Residue-level notes on a minibinder modeled against an actinomycete nucleotidyltransferase domain

The target was a nucleotidyltransferase domain-containing protein from Actinomycetota, and the sequence used may be only one domain of it. Proteins of this broad family typically transfer a nucleotide onto an acceptor molecule.

Target sequence: MEMNSKQVRAALREAGVGVAYLFGSRARADARPDSDVDIGLLLDEPLGLMGELRLATRISEALQVADVDVVDLSRAPLGLRGRVVQEGRLLLDDDPNRRVAFEVRTRMQYFDEHPTLQRLARAHIAHVAERGLNG

The binder was a 71-residue helical minibinder, altered stepwise, with each variant compared against the best design so far, called the template here.

Starting binder sequence: DIFRSPRFRRLFGSDRDYRRFLELADIFRREGDIEPFERFLYEKRRRGEPFSFRRIQRFIREDPFFRRFLE

In silico complex, binder last:
């Protein structure tokens, strides 16, 4: 089952999610069929624990995969957000302005401690802004 | 409450998983029947298996009583 399947996107939309990423081991090329599925969400309002569990269950059933976890990136620590921006793969982008704002803010915050990397990130962001992001 | 003891906390690999477990346990206590959930946890501890929230999610999905909370 493809991670970008129509069923996965439908589950995300029904939960009110406009932007979602696959990250973790499944986003890397070395994923196995039994690898964990980690999905990051951009949310205005938190789903709460039970909302997260219901969404994870729907995605688990759509993918026929036992281990799905969803993570609220709007309320996540910077380290996790940075990992998603660096390693993640876009699953749903119904709100491109929100997605771009999240990615730009996360890259700027992540590279504040690394001036050389910050210069490279700014150049990349300017390039992306000129072309638009397609995910 | 044994779930809030330091010994019990050490069974989890992260604070996030532990906090989610405590919240879930509180939800199930309010519904009036936490015993099947406690039995699941006792069996995991007896078998020496590490605790993870993903395993707890799997148990809930597969248990006829607890699965209804996910629908």
């Amino acid at each position: 089952m493809e991670m970008n399947s129509k069923q996965v996107r439908a589950a995300l939309r029904e939960a009110g999610v406009g932007v979602a990423y696959l990250f973790g081991s499944r986003a890397r090329a070395d994923a196995r069929p039994d690898s964990d599925v980690d999905i990051g969400l951009l949310l205005d309002e938190p789903l709460g624990l039970m909302g997260e569990l219901r969404l994870a269950t729907r995605i688990s059933e759509a993918l026929q995969v036992a281990d799905v976890d969803v993570v609220d990136l709007s309320r996540a620590p910077l380290g996790l957000r940075g990992r998603v921006v660096q390693e993640g793969r876009l699953l749903l982008d119904d709100d491109p302005n929100r997605r771009v704002a999240f990615e730009v803010r996360t890259r700027m915050q992540y590279f504040d401690e690394h001036p050389t990397l910050q210069r490279l990130a700014r150049a990349h962001i300017a390039h992306v802004a000129e072309r638009g992001l397609n995910g | 409450d044994i779930f809030r003891s330091p010994r019990f906390r050490r069974l989890f690999g992260s604070d996030r998983d532990y906090r989610r477990f405590l919240e879930l346990a509180d939800i199930f206590r309010r519904e009036g029947d936490i015993e099947p959930f406690e039995r699941f946890l006792y069996e995991k501890r007896r078998r020496g298996e590490p605790f993870s929230f993903r395993r707890i999610q799997r148990f809930i999905r597969e248990d006829p009583f607890f699965r209804r909370f996910l629908e």

Structures and binding outcomes alike were computed from models of the complex, not measured.

The site on the target joined two surfaces. One was a helix offering Leu49, Met50, Leu53, Ala56 and Thr57, with Glu52 and Glu61 adding negative charge. The other was a strand region rich in acids, namely Asp36, Asp38, Asp67 and Asp69, beside Val68, Val70 and Val71. In the starting model, binder helix 2 met this site through Arg16, Arg20, Glu23, Leu24 and Ile27, helix 4 through Phe53, Arg54, Gln57 and Arg61, and helix 5 through Arg67 and Leu70.

Round 1 tested L70F. Leu70, on binder helix 5, had rested against target Leu53 and Thr57. Binding to the target dropped sharply, per the model. The new phenylalanine could not be placed with confidence, so the leucine's contacts could not be assumed to survive. The larger, rigid ring may have suited this spot poorly. The template was unchanged.

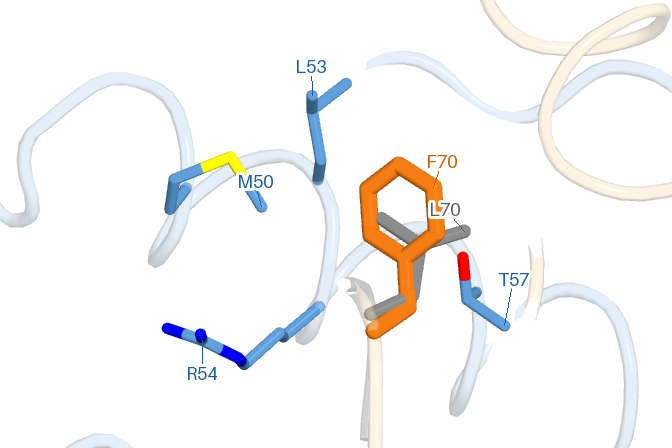
Close-up of L70F, with the old side chain in gray, the new one in orange and target residues Met50, Leu53, Arg54 and Thr57 in blue. Throughout, dashed lines are the polar contacts of just the one model drawn; only those that persist from model to model count as bonds in the text.

Round 2 tested D33E. Asp33, on binder helix 3, had no steady contact with the target. Per the model, binding moved strongly upward relative to the template, and D33E was carried forward. Glu33 did not touch the target either. Elsewhere, binder Arg16 exchanged its salt bridge with target Asp69 for packing against Val71, while binder Arg20 left Leu49 and gained a hydrogen bond to the backbone of Val70. These shifts do not clearly explain so large a predicted gain.

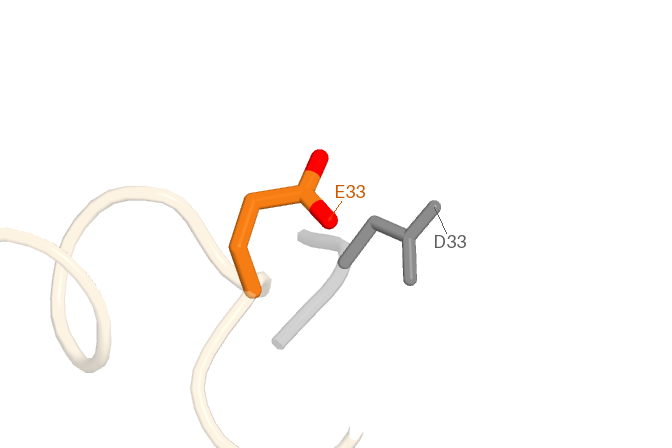
Close-up of D33E, where no target residue lies close enough to be drawn.

Round 3 tested R58F on the template now carrying D33E. Arg58, on binder helix 4, had packed on target Ala66 and formed a salt bridge with Asp67. The variant was predicted to be much the weaker binder, and it was set aside. Phe58 still packed on Ala66, but a neutral ring cannot pair with an acid, and loss of that charge pairing probably contributed. New salt bridges from binder Arg54 to Asp67 and Asp69 did not compensate in the prediction.

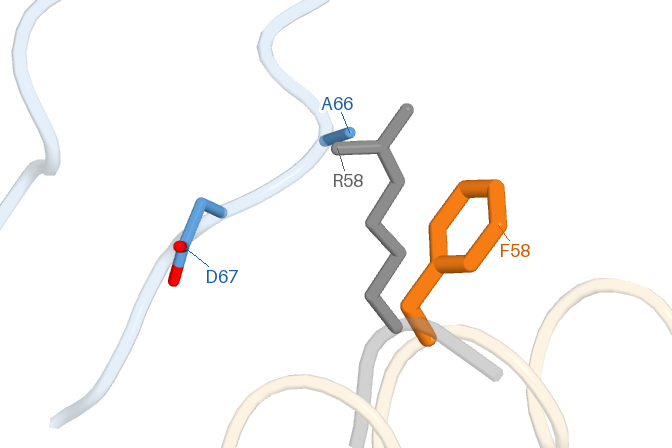
Close-up of R58F, with target residues Ala66 and Asp67.

Round 4 tested F53L. Phe53, on binder helix 4, had packed against target Leu49 and Leu53. The model said that the mutation greatly weakened the interface with the target, so Phe53 was retained. Leu53 of the binder had no confidently modeled position. Leucine is smaller than phenylalanine and lacks its flat ring, which may have left the two target leucines less well covered.

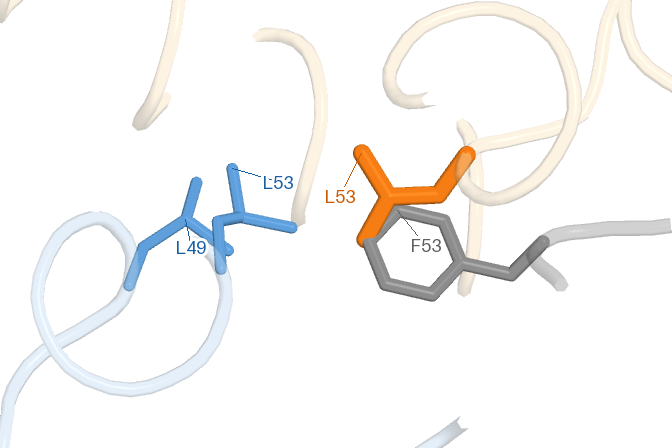
Close-up of F53L, with target residues Leu49 and Leu53.

Round 5 tested R61K. Arg61, on binder helix 4, had packed on target Ala56, Thr57 and Ser60, with hydrogen bonds to Thr57 and to the backbones of Ala66 and Val68. Binding dropped sharply, per the model, and the template stood. Lys61 kept the positive charge, the packing on Thr57 and the bond to the Ala66 backbone, and gained one to Ser60, but it lost the link to Val68. Lysine has fewer hydrogen-bonding groups than arginine, a likely handicap here.

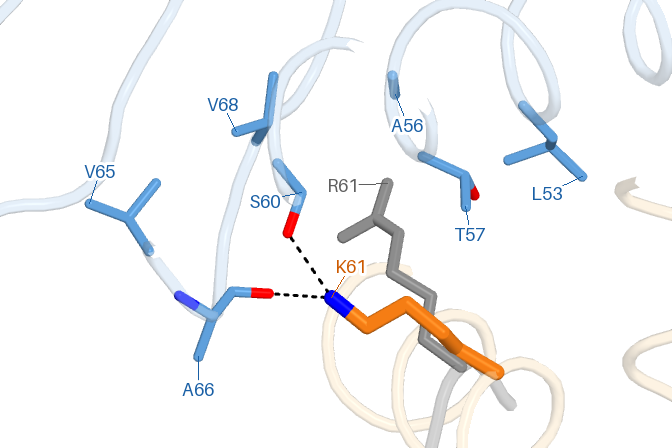
Close-up of R61K, with target residues Leu53, Ala56, Thr57, Ser60, Val65, Ala66 and Val68.

Round 6 tested R55Y. Arg55, on binder helix 4, had formed a salt bridge with target Asp67. Per the model, binding moved far downward relative to the template, which kept its arginine. Tyr55 made no steady contact with the target. Tyrosine is normally uncharged and could not replace the lost ionic pairing, a plausible reason for the decline.

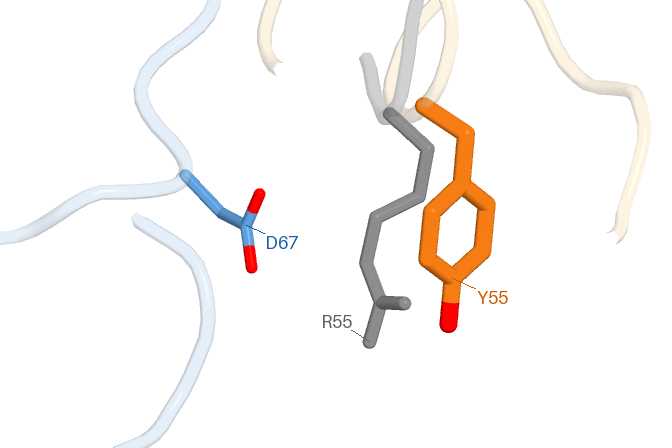
Close-up of R55Y, with target residue Asp67.

Round 7 tested R20K. Arg20, on binder helix 2, had formed salt bridges with target Glu52 and Asp69 and a hydrogen bond to the backbone of Val70. The lysine variant was predicted to be much the weaker binder and was not adopted. Lys20 held only the salt bridge with Glu52. The result suggests that positive charge alone was not enough, and that arginine's broader, multiply bonding head group mattered.

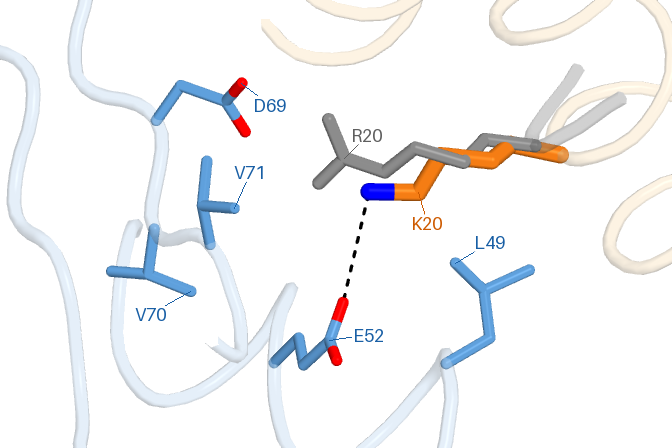
Close-up of R20K, with target residues Leu49, Glu52, Asp69, Val70 and Val71.

Round 8 tested L70F again, this time in the presence of D33E. Leu70 of the binder still packed on target Leu53 and Thr57. The model said that the mutation greatly weakened the interface, and Leu70 stayed. As before, Phe70 had no reliable modeled position. The extra bulk of the ring again offers a reasonable, though unproven, explanation.

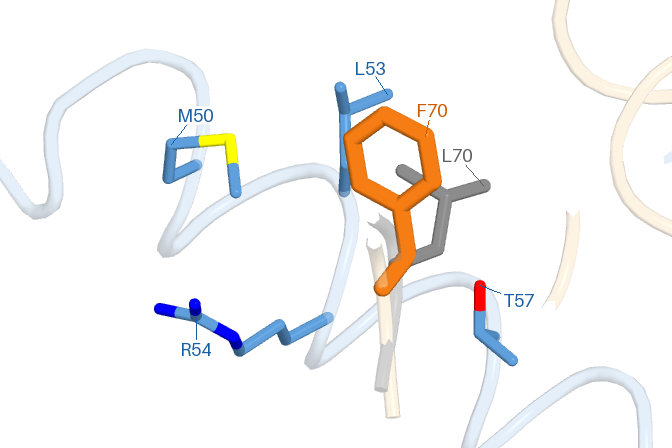
Close-up of L70F on the template carrying D33E, with target residues Met50, Leu53, Arg54 and Thr57.

Round 9 tested R61M. Binder Arg61 had the same role as in round 5, packing on target Ala56, Thr57 and Ser60 and hydrogen bonding to Thr57 and the backbones of Ala66 and Val68. Binding dropped sharply, per the model, and the arginine was kept. Met61 packed on Thr57 alone. Methionine is long and flexible but uncharged, and it could not restore the polar contacts, which probably counted against it.

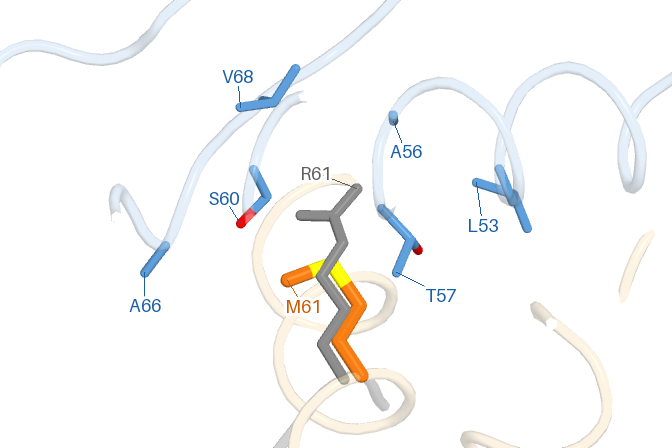
Close-up of R61M, with target residues Leu53, Ala56, Thr57, Ser60, Ala66 and Val68.

Round 10 tested F53W. Binder Phe53 had packed on target Leu49 and Leu53. Per the model, binding moved clearly downward relative to the template, which was left as it was. Trp53 still packed on both leucines, so the direct contacts do not account for the decline. Binder Arg16 lost its packing on Val71, and the larger indole may have fitted less comfortably than the phenyl ring.

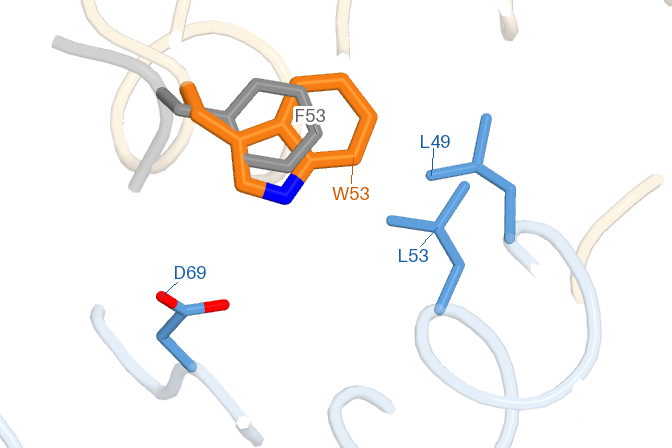
Close-up of F53W, with target residues Leu49, Leu53 and Asp69.

Round 11 tested E23S. Glu23, on binder helix 2, had packed against target Leu49. The serine variant was predicted to be clearly the weaker binder, so Glu23 remained. Ser23 made only marginal contact with Leu49. Its much shorter side chain probably gave up most of the coverage that glutamate had supplied.

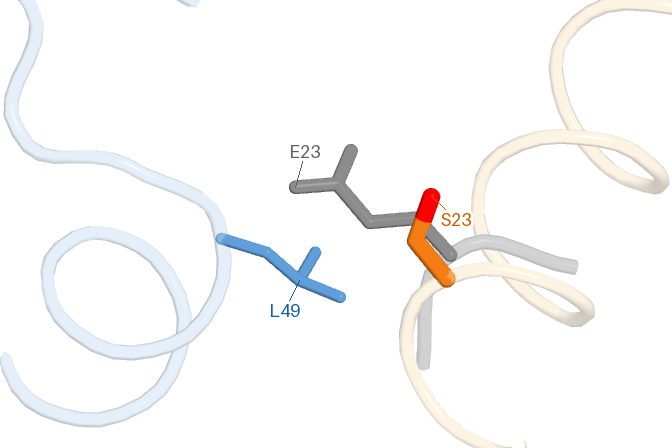
Close-up of E23S, with target residue Leu49.

Round 12 tested R55N. Binder Arg55 had paired with target Asp67 through a salt bridge. The model said that the mutation greatly weakened the interface with the target, and it was rejected. Asn55 made no steady contact. Asparagine is polar but short and uncharged, so the attraction to Asp67 was lost, much as with tyrosine. A new salt bridge between binder Arg16 and Asp69 did not rescue the prediction.

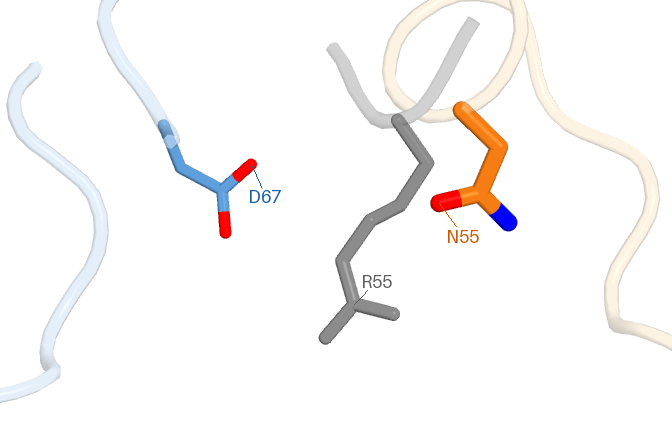
Close-up of R55N, with target residue Asp67.

Round 13 tested R61N. Binder Arg61 had combined packing on target Ala56, Thr57 and Ser60 with hydrogen bonds to Thr57 and to the backbones of Ala66 and Val68. Binding dropped sharply, per the model, leaving the template unaltered. Asn61 could not be placed confidently. It is polar but far shorter than arginine, and probably could not span the same set of contacts.

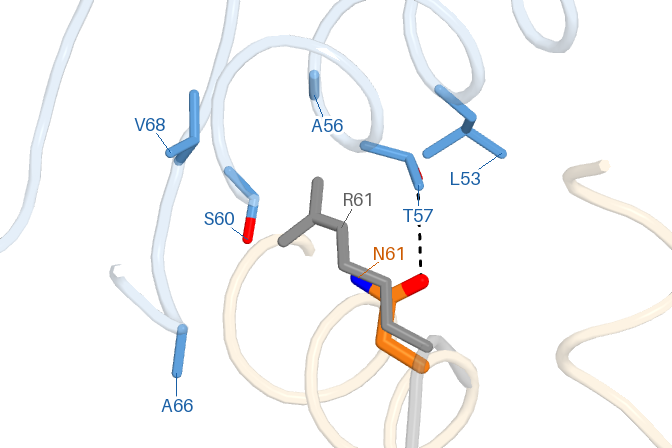
Close-up of R61N, with target residues Leu53, Ala56, Thr57, Ser60, Ala66 and Val68.

Round 14 tested E23D. Binder Glu23 had packed on target Leu49. Per the model, binding moved clearly downward relative to the template, and glutamate was retained. Asp23 kept the negative charge but only grazed Leu49. As the two residues differ by a single methylene group, the shorter reach is the likeliest cause.

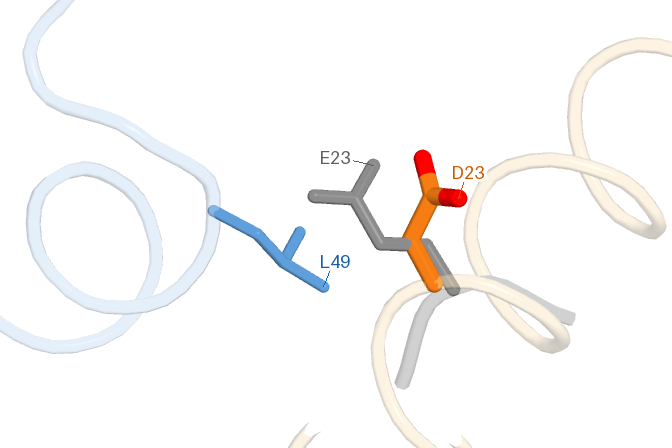
Close-up of E23D, with target residue Leu49.

Round 15 tested R58L. Binder Arg58 had packed on target Ala66 and formed a salt bridge with Asp67. The leucine variant was predicted to be clearly the weaker binder and was dropped. Leu58 packed on both Ala66 and Asp67, yet it could not provide a charge to pair with the aspartate. That loss, also seen with phenylalanine, probably mattered, although several contacts elsewhere shifted as well.

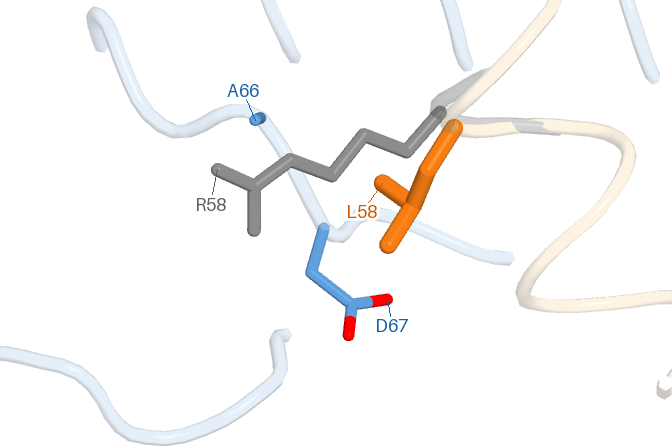
Close-up of R58L, with target residues Ala66 and Asp67.

Round 16 tested R16F. Arg16, on binder helix 2, had packed on target Val71. The model said that the mutation greatly strengthened the interface with the target, and R16F joined D33E in the template. Phe16 kept Val71 and also packed on Ala76, Pro77 and Leu80. A nonpolar aromatic side chain suits such a greasy surface better than a charged one, which may explain the gain. It came despite loss of the salt bridge between binder Arg20 and target Glu52.

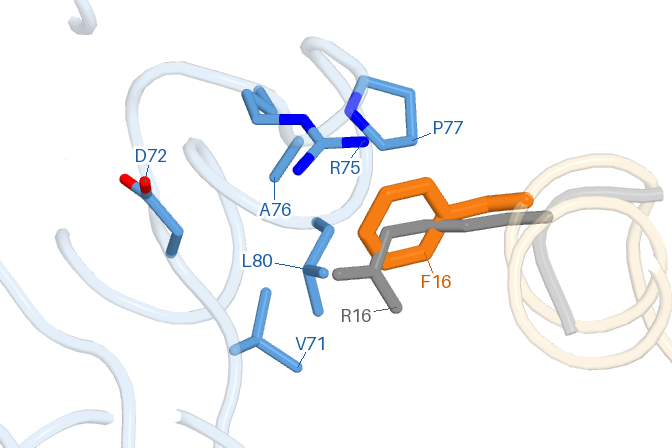
Close-up of R16F, with target residues Val71, Asp72, Arg75, Ala76, Pro77 and Leu80.

Round 17 tested L24Y on the template carrying D33E and R16F. Leu24, on binder helix 2, had packed on target Leu53. Binding dropped sharply, per the model, and Leu24 was kept. Tyr24 had no dependable modeled position. Tyrosine is bulkier than leucine and carries a polar hydroxyl, either of which may be unwelcome beside a leucine.

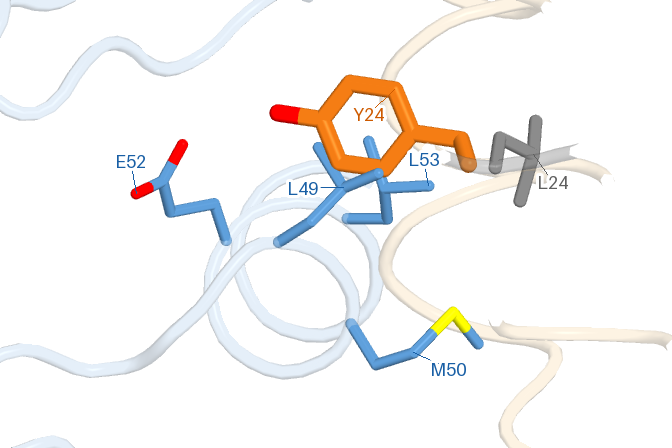
Close-up of L24Y, the variant laid onto the earlier design's pose, with target residues Leu49, Met50, Glu52 and Leu53.

Round 18 tested R61L. In this template, binder Arg61 packed on target Thr57 and Ser60 and hydrogen bonded to the backbones of Ala66 and Val68. Per the model, binding moved clearly downward, and the mutation was not carried forward. Leu61 packed only on Thr57. Leucine cannot form side-chain hydrogen bonds, so the links to the two backbones were lost, a probable contributor.

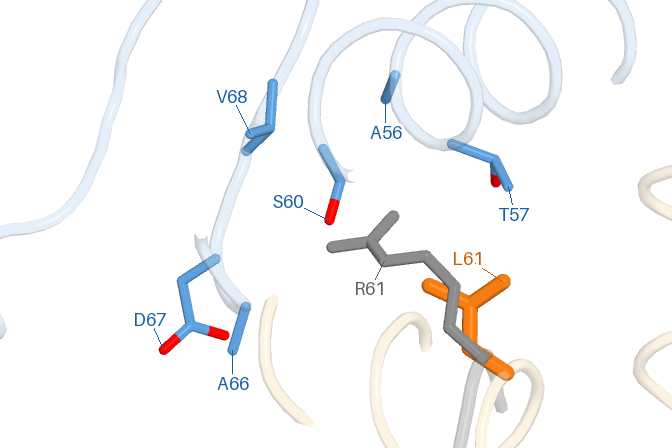
Close-up of R61L, with target residues Ala56, Thr57, Ser60, Ala66, Asp67 and Val68.

Round 19 tested Q57L. Gln57, on binder helix 4, had packed on target Leu53 and hydrogen bonded to Asp69. The leucine variant was predicted to be clearly the weaker binder, and the template kept its glutamine. Leu57 still packed on Leu53 but had no polar group with which to engage Asp69, which probably explains at least part of the decline.

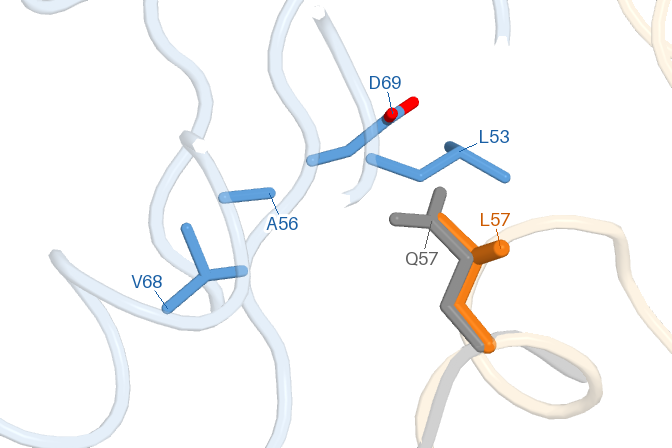
Close-up of Q57L, with target residues Leu53, Ala56, Val68 and Asp69.

The best design overall was therefore the starting binder with D33E/R16F, predicted to bind far better than the start.

Final binder sequence: DIFRSPRFRRLFGSDFDYRRFLELADIFRREGEIEPFERFLYEKRRRGEPFSFRRIQRFIREDPFFRRFLE

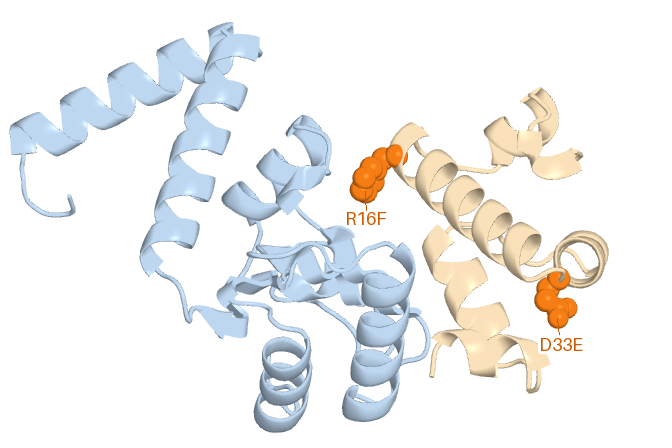
The whole final complex, with the target in pale blue, the binder in pale orange and the side chains that differ from the start as orange spheres.

Taken together, the predictions favored a binder that matched both halves of this site. Against the target's acidic strands, they favored long, positively charged side chains. Arg55 and Arg58 each paired with Asp67, and every neutral replacement tried there was predicted to weaken binding. At positions 20 and 61 arginine itself was favored, since lysine kept the charge but lost hydrogen bonds. Arg54, which met Asp36 and Asp38, was never varied, so its importance rests on its contacts alone. Gln57 appeared useful for joining packing on Leu53 with a polar link to Asp69.

Against the target's helix, the predictions favored closely sized nonpolar groups: phenylalanine at 53, rather than leucine or tryptophan, and leucine at 24 and 70, rather than the larger aromatics tried. Glutamate at 23 was favored over shorter side chains, apparently for its reach over Leu49. At position 16, phenylalanine was favored over arginine, where Val71, Ala76, Pro77 and Leu80 formed a nonpolar patch. Glutamate at 33 was also favored over aspartate, for reasons the contacts do not reveal.

What the predictions advise avoiding is neutral residues opposite Asp67, shortened side chains at the interface, and added bulk where a leucine already fits. More broadly, charge served best beside the acids and aromatic surface beside the nonpolar patch, and keeping a contact did not guarantee keeping the predicted affinity.